The surface of 7,8-dihydroneopterin aldolase that the binder covers is made of helices, a neighbouring strand and short stretches of loop. It is rich in glutamate and arginine, with leucine and alanine set among the charges. The binder is a nanobody of 125 residues, numbered sequentially along its chain rather than by an antibody scheme. All structures and binding outcomes described here are computed predictions, not measurements.

Target sequence: MKGTIGLRRLRIDCIVGIHPHEREAVQPLFVDVELDRDFGPAADSESVVDTVDYSEVAAVLSQLAQERRYQLIETFAEEGAALLLERFQGVRAVRMTIAKPQAVPEADAAFVRVERERAT

Starting nanobody: QVQLVESGGGVVQPGRSLRLSCAASGSVSSILRMGWYRQAPGKQRELVASIFVRDSFANYADSVKGRFTISRDNSKNTMYLQMNSLKPEDTAVYYCYADLRLSGSSSSAKGYLYWGQGTQVTVSS

Predicted starting complex, target first:
Amino acid sequence: MKGTIGLRRLRIDCIVGIHPHEREAVQPLFVDVELDRDFGPAADSESVVDTVDYSEVAAVLSQLAQERRYQLIETFAEEGAALLLERFQGVRAVRMTIAKPQAVPEADAAFVRVERERAT
Amino acid sequence: QVQLVESGGGVVQPGRSLRLSCAASGSVSSILRMGWYRQAPGKQRELVASIFVRDSFANYADSVKGRFTISRDNSKNTMYLQMNSLKPEDTAVYYCYADLRLSGSSSSAKGYLYWGQGTQVTVSS
């Protein structure tokens, strides 16, 4: 049985960016994240489904961004996806989009999208 | 391609220390992070520690926090695990691993793990 759990537009206020003004004040990032689960034919779907807590996913990503003070959103996306796969053994793939609304004034947001699969 | 060679395992008494090494060779510039898993007989393989190559940010399993230290020597592309205050429960085969950076920002890219051969650590009186 396959299923996806995720968060839409998770707001994280953090230090991010390379410009001097960005290093001194928080700005919002918005994260869309999807975690694909693959339980195999014999797995008890009720037990496995209950093991991925989206509140925990939000906490992991928020703490990572706030603690690490990334320069590039692609670094955050790559490291965040790797850590989510490490933390949640039942997840086979993570898709993540990070939007930075303040990056380009003429755009609603600049963004990066990554997908990371667990090696089989 | 990345190749990993572990060393430093052995038999020690409880309370003593060991230092494991993992030398990486090949396409080492593409490594995102390195780390250690361990597997005791009859148990699933479990994470021990990992370290990001970019800035040496380290993560530890709760069972080893405060006793084990992961570190890296950039000039030798070698990762170390200093294991202090060893307990019988630390007995396992320890595997070095490396995880590679993604080769694109918006496409489907697989994370790929390279594994070492494993090194036995035995803690017994």
């Amino acid at each position: 049985m396959k299923g996806t759990i995720g968060l839409r537009r998770l707001r994280i206020d953090c230090i991010v960016g390379i410009h001097p003004h960005e290093r001194e004040a928080v700005q919002p990032l918005f994260v869309d994240v999807e975690l694909d689960r693959d339980f195999g034919p014999a797995a008890d779907s009720e037990s496995v489904v209950d093991t991925v807590d989206y509140s925990e996913v939000a906490a992991v990503l928020s703490q990572l961004a706030q603690e690490r003070r990334y320069q590039l959103i692609e670094t955050f996306a790559e490291e965040g996806a790797a850590l989510l796969l490490e933390r949640f053994q039942g997840v086979r793939a993570v898709r993540m989009t990070i939007a930075k609304p303040q990056a380009v004034p003429e755009a609603d947001a600049a963004f990066v999208r990554v997908e990371r699969e667990r090696a089989t | 391609q990345v190749q990993l060679v572990e060393s430093g395992g052995g038999v020690v008494q409880p309370g003593r220390s060991l230092r494991l090494s993992c030398a990486a060779s090949g396409s080492v510039s593409s490594i995102l992070r390195m780390g250690w898993y361990r597997q005791a007989p009859g148990k699933q393989r479990e994470l021990v520690a990992s370290i990001f190559v970019r800035d040496s940010f380290a993560n530890y399993a709760d069972s080893v926090k405060g006793r084990f230290t992961i570190s890296r020597d950039n000039s030798k592309n070698t990762m170390y695990l200093q294991m202090n205050s060893l307990k019988p429960e630390d007995t396992a085969v320890y595997y070095c691993y490396a995880d590679l950076r993604l080769s694109g920002s918006s496409s489907s890219a697989k994370g790929y793990l390279y594994w070492g051969q494993g090194t036995q650590v035995t803690v017994s009186s």

Each mutant is made from, and compared with, the best design so far, here called the working design. The starting nanobody cannot be placed on the target with confidence.

If the binder takes on R33L in CDR1, its engagement with the target is predicted to be greatly enhanced. A defined complex emerges, with L33 grazing the target's A82 and E86. So light a contact hardly explains so large a gain. The benefit may lie in removing a long, charged side chain that is costly to bury against the helix, even with a glutamate nearby. R33L is carried forward.

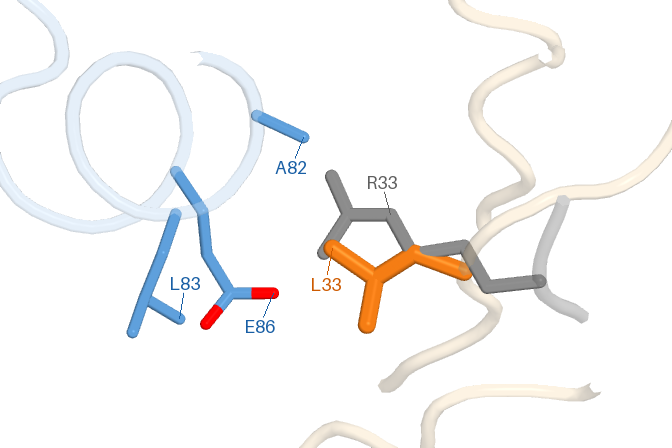
R33L beside target A82, L83 and E86, with the old side chain in gray, the new one in orange and target residues in blue. Dashes in these pictures mark polar contacts in a single prediction; the text goes by what most predictions agree on, which may be fewer bonds.

The predicted outcome of L33A together with F52E in CDR2 is a large loss of engagement. In the working design, L33 lies close to the helix and F52 rests against target E79, whereas the mutant has no reliable placement. A glutamate at position 52 would plausibly repel E79, and alanine offers less nonpolar surface than leucine. Their effects cannot be separated, and both mutations are dropped.

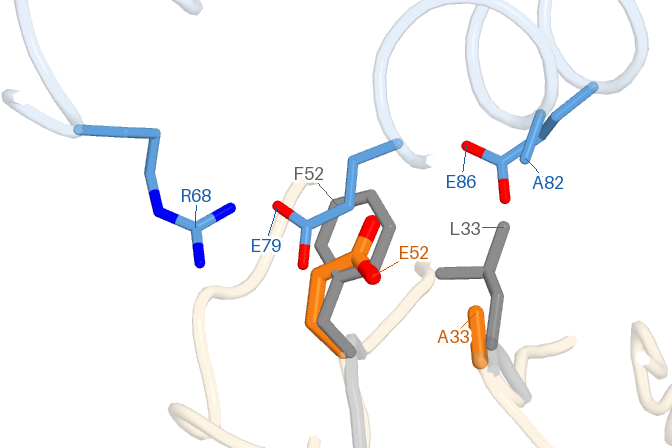
F52E and L33A laid onto the earlier design's pose, with target R68, E79, A82 and E86.

Once N59Q in CDR2 and A109S in CDR3 are made, the binder is expected to grip the target more tightly than the working design does. N59 only brushes target L83, while glutamine, longer by one methylene, packs against it. At position 109, a hydrogen bond between the binder's backbone and that of target E115 gives way to glancing contacts with E115 and E117. The added packing is the more obvious source of the gain, but neither mutation is tested alone. Both enter the working design.

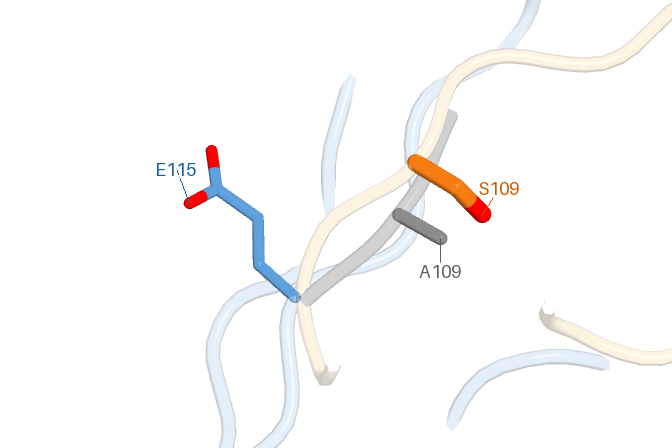
A109S beside target E115.

With R101K in CDR3, the computed affinity goes up. Arginine and lysine are both positive, and each makes only marginal contact with target E78 and R116, so the contacts do not explain the improvement. K101 is retained.

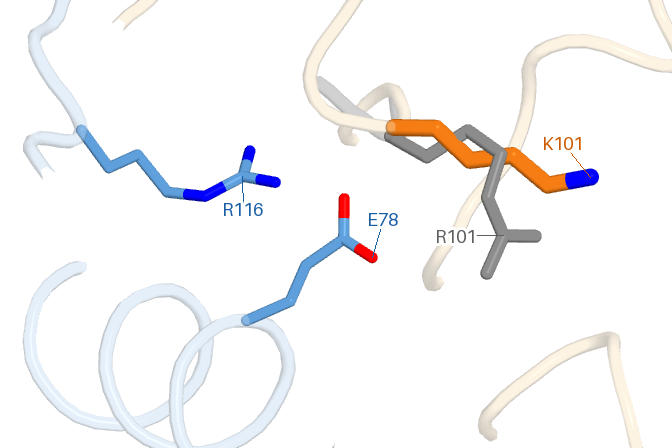
R101K beside target E78 and R116.

F52L is predicted to make a far poorer binder than the working design. Leucine still meets target E79 and L83, as the phenylalanine does, but the interface changes around it. Binder L33 and R54 gain packing against target E86 and T75 respectively, while Y112 and L113 in CDR3 lose theirs against target A119 and R118. The broad aromatic ring may therefore seat the nanobody so that it reaches helix and strand together. F52 stays.

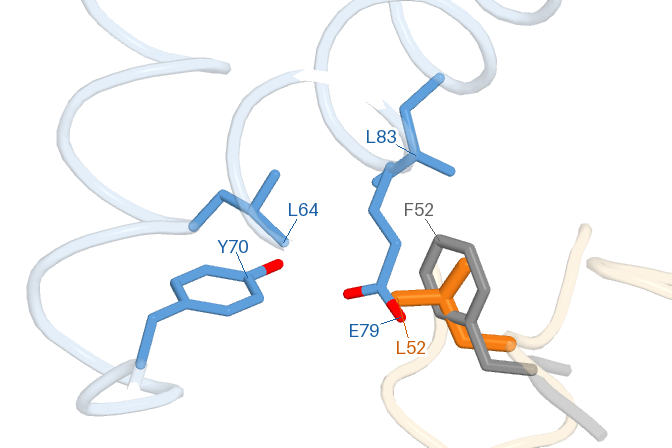
F52L among target L64, Y70, E79 and L83.

The modelled affinity of the D55N mutant sinks far below that of the working design. D55, in CDR2, forms a salt bridge with target R68, and with asparagine there the complex is no longer confidently defined. Because the amide is nearly the same size and shape as the carboxylate, the negative charge is probably what matters. The aspartate is kept.

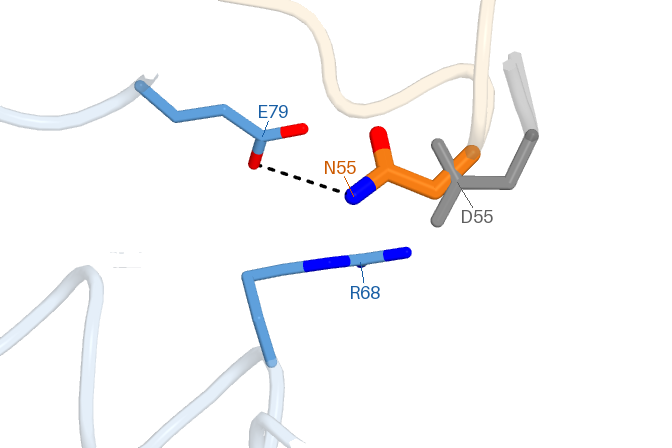
D55N beside target R68 and E79.

If the binder takes on Y97T at the base of CDR3, its predicted engagement is roughly preserved. Y97 lies against target E86 and hydrogen-bonds to it, whereas the shorter threonine makes no persistent contact with the target. A well-formed interaction can thus be dispensable, perhaps because other binder residues also engage E86. With no clear gain, the working design is unchanged.

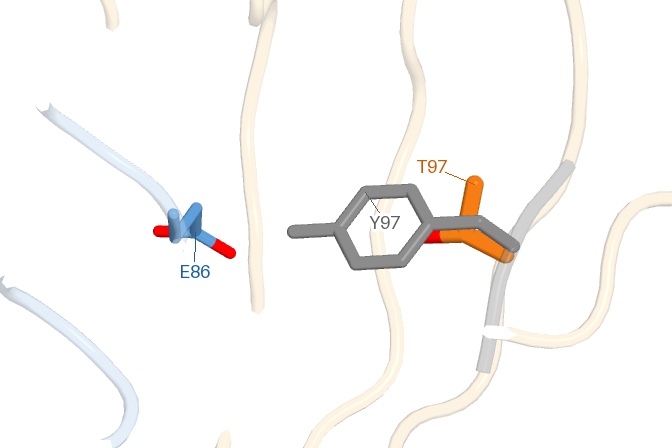
Y97T beside target E86.

The computed outcome of F57I in CDR2 is a large loss of engagement. The phenylalanine spans target E67 and R68, while isoleucine reaches only R68. Long charged side chains have nonpolar stems, and a flat ring probably covers this pair better than a compact, branched side chain can. F57 remains.

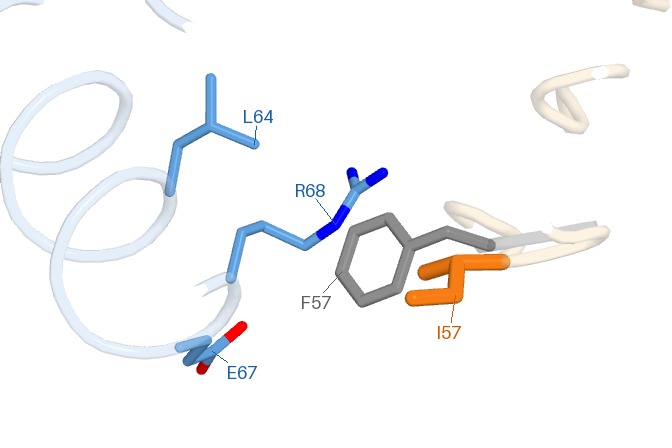
F57I beside target L64, E67 and R68.

Once R54D in CDR2 is combined with L102R and G111I in CDR3, the binder is expected to grip far more loosely than the working design does. It also adopts a different pose. R54 forms a salt bridge with target E79 despite lying near the positive R68, and D54 pairs with R68 instead. L102 packs against target V114 and R116 and makes a backbone hydrogen bond to E78. Its replacement lies against the like-charged target R69 and bonds to the backbone of R23. G111 pairs with the backbone of target E117 and A119, whereas I111 has no lasting contact. The new salt bridge apparently cannot make up for dislodging CDR3 from the strand, although no single mutation can be blamed. None is kept.

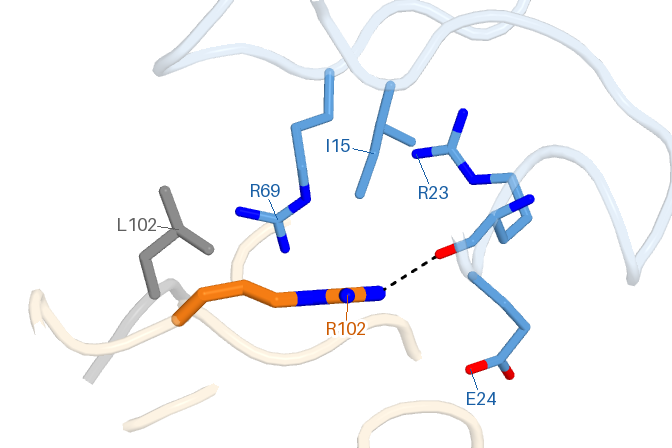
L102R with the old binder laid onto the new pose, beside target I15, R23, E24 and R69.

With L32I in CDR1 and S50L in CDR2, the computed affinity goes down. Residue 32 shifts its packing from target E78 to A82, and residue 50 trades a hydrogen bond to target E86 for packing against L83. Binder Y37 gains contacts with E86, and F52 reaches target L64. Against this, binder L47 and Q59 lose their packing, and L102 loses its backbone bond to target E78. The added bulk or altered branching seems to disturb more than it adds, and the pair is discarded.

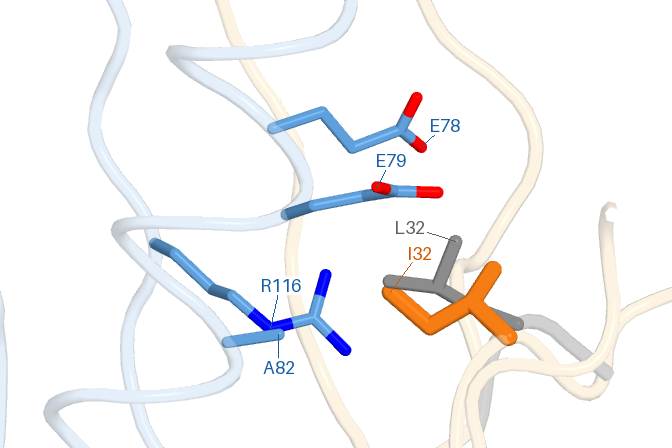
L32I among target E78, E79, A82 and R116.

S50T is predicted to give a much poorer binder than the working design. Threonine keeps a hydroxyl, yet the hydrogen bond to target E86 disappears. Binder L32 and F52 pick up contacts with target E79 and R68 respectively, but binder D99 comes close to the like charge of E86, and Y112 and L113 lose their packing at the end of the strand. Both larger residues tried at position 50 forfeit the hydrogen bond and rearrange other contacts, which suggests a site with little spare room. Serine is retained.

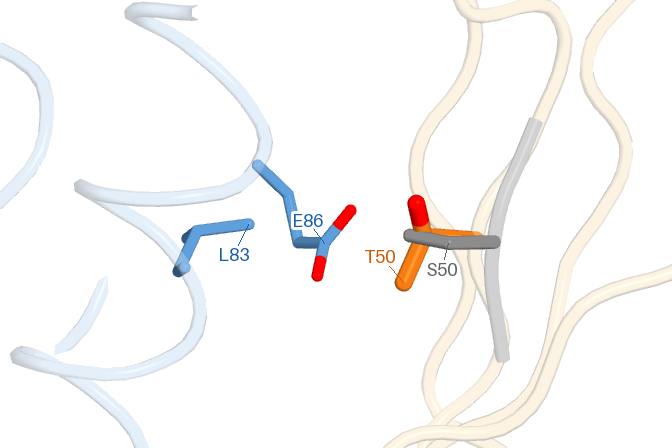
S50T beside target L83 and E86.

The modelled affinity of the R54N mutant falls far below that of the working design. Asparagine removes the charge that sits near target R68, but it also removes the salt bridge to target E79, and no dependable pose remains. Together with the earlier mutant containing R54D, this suggests that reaching E79 is worth more than avoiding the nearby repulsion. R54 stays.

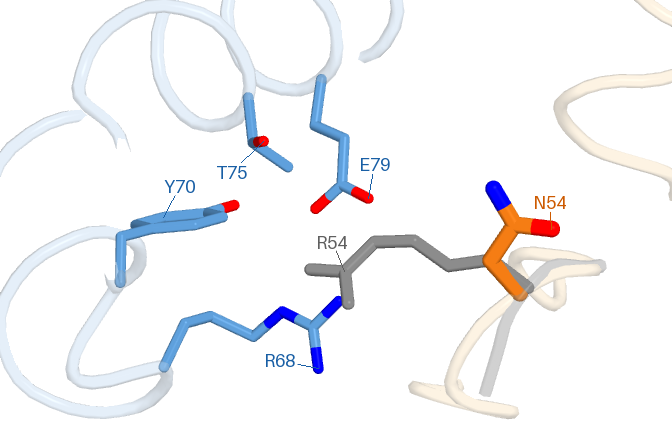
R54N laid onto the earlier design's pose, with target R68, Y70, T75 and E79.

If the binder takes on Y97N, D99M and L113I, all in CDR3, its engagement is predicted to be enhanced. N97 gives up the tyrosine's contacts with target E86, which Y97T has already suggested are expendable. D99 forms salt bridges with target R116 and R118, whereas methionine settles against A82, L85 and E86 on the helix. I113 keeps the packing against target R118 and adds a backbone hydrogen bond with A119. Binder L33 now packs against A82 and E86, and Y112 reaches target T120. Covering the helix's nonpolar patch and extending the backbone pairing plausibly outweigh the lost salt bridges, though the gain cannot be assigned to one mutation. All three are carried forward.

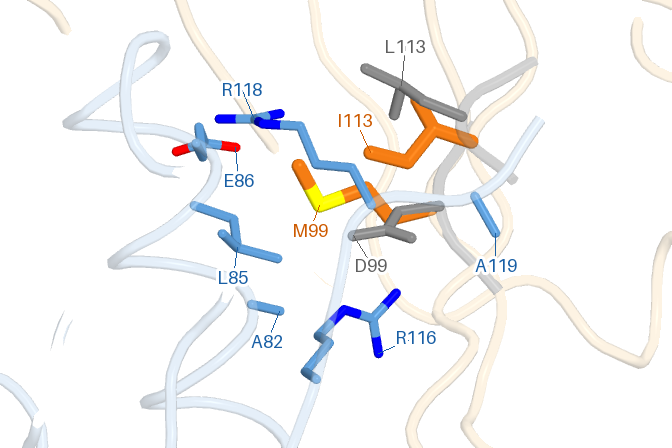
D99M and L113I with target A82, L85, E86, R116, R118 and A119.

The predicted outcome of L32S with R54N is a large loss of engagement. In the working design, L32 leans on target E78 and R54 pairs with target E79, but the mutant cannot be placed reliably. R54N alone had the same effect in the previous working design and may suffice here, leaving the cost of the small, polar serine unknown. Neither mutation is adopted.

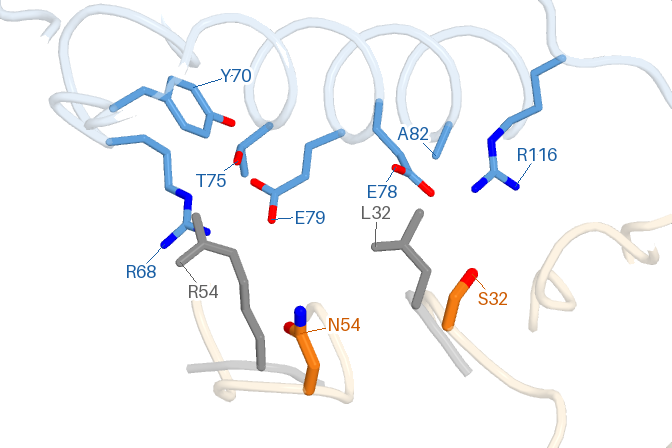
R54N and L32S among target R68, Y70, T75, E78, E79, A82 and R116.

Once L100Q and S109N are made in CDR3, the binder is expected to hold the target more loosely than the working design does. Residue 100 keeps its backbone hydrogen bond to target R116. In the working design, S109 has come to pack against target E115 and pair with the backbone of E117, whereas N109 merely skims E117. Binder M99 and L102 gain some packing, but G111 and I113 lose their backbone bonds with target A119, and Y112 leaves T120. The pairing along the strand appears to fray, possibly because of the larger residue at 109, although L100Q may contribute. Both mutations are set aside.

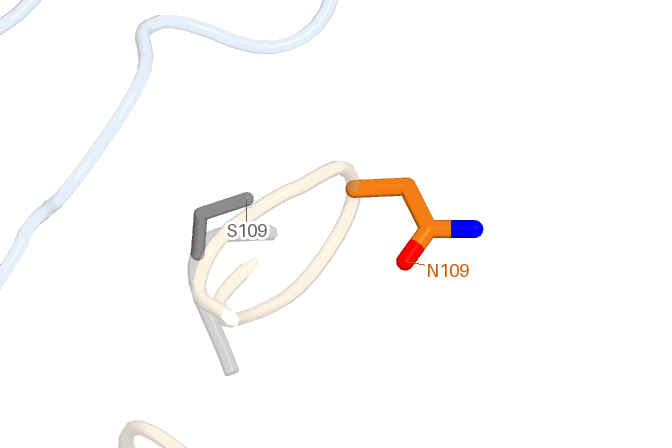
S109N, with the old binder laid onto the new pose.

The best design overall carries R33L, N59Q, Y97N, D99M, R101K, A109S and L113I. Its modelled interface is confident, and it is predicted to bind far better than the starting nanobody.

Final sequence: QVQLVESGGGVVQPGRSLRLSCAASGSVSSILLMGWYRQAPGKQRELVASIFVRDSFAQYADSVKGRFTISRDNSKNTMYLQMNSLKPEDTAVYYCNAMLKLSGSSSSSKGYIYWGQGTQVTVSS

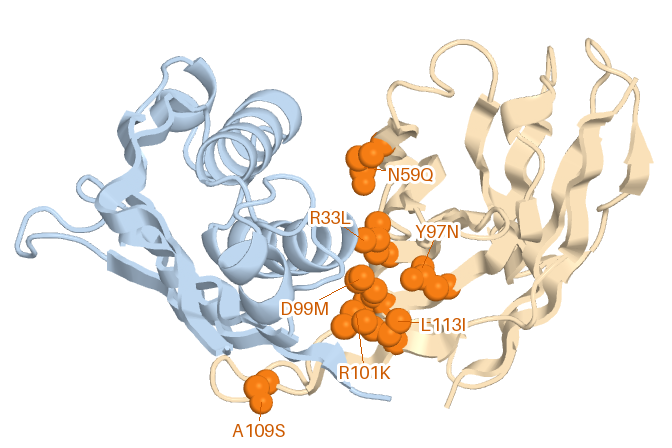
The whole final complex, with the target in pale blue, the binder in pale orange and the side chains that differ from the start as orange spheres.

On the helical part of this target, the predictions favor a CDR2 that combines matched charges with aromatic rings. Binder R54 and D55 pair with target E79 and R68, F52 covers E79 and L83, and F57 covers E67 and R68. A small serine at position 50 supplies a hydrogen bond to target E86. Around target A82, nonpolar side chains are preferred: leucine at 33 and, on the evidence of a combined mutant, methionine at 99. Glutamine at 59, also introduced in combination, reaches target L83, while lysine is favored over arginine at 101 for no evident structural reason.

Along the strand, the predictions favor a CDR3 whose backbone can bond to target R116, E117 and A119, with small residues at 109 and 111 and aliphatic ones at 102 and 113, although these positions were only changed alongside others. Position 97 tolerates the loss of its ring. The changes to avoid are neutralizing 54 or 55, replacing the rings at 52 or 57, enlarging 50, and any combination that draws CDR3 away from the strand.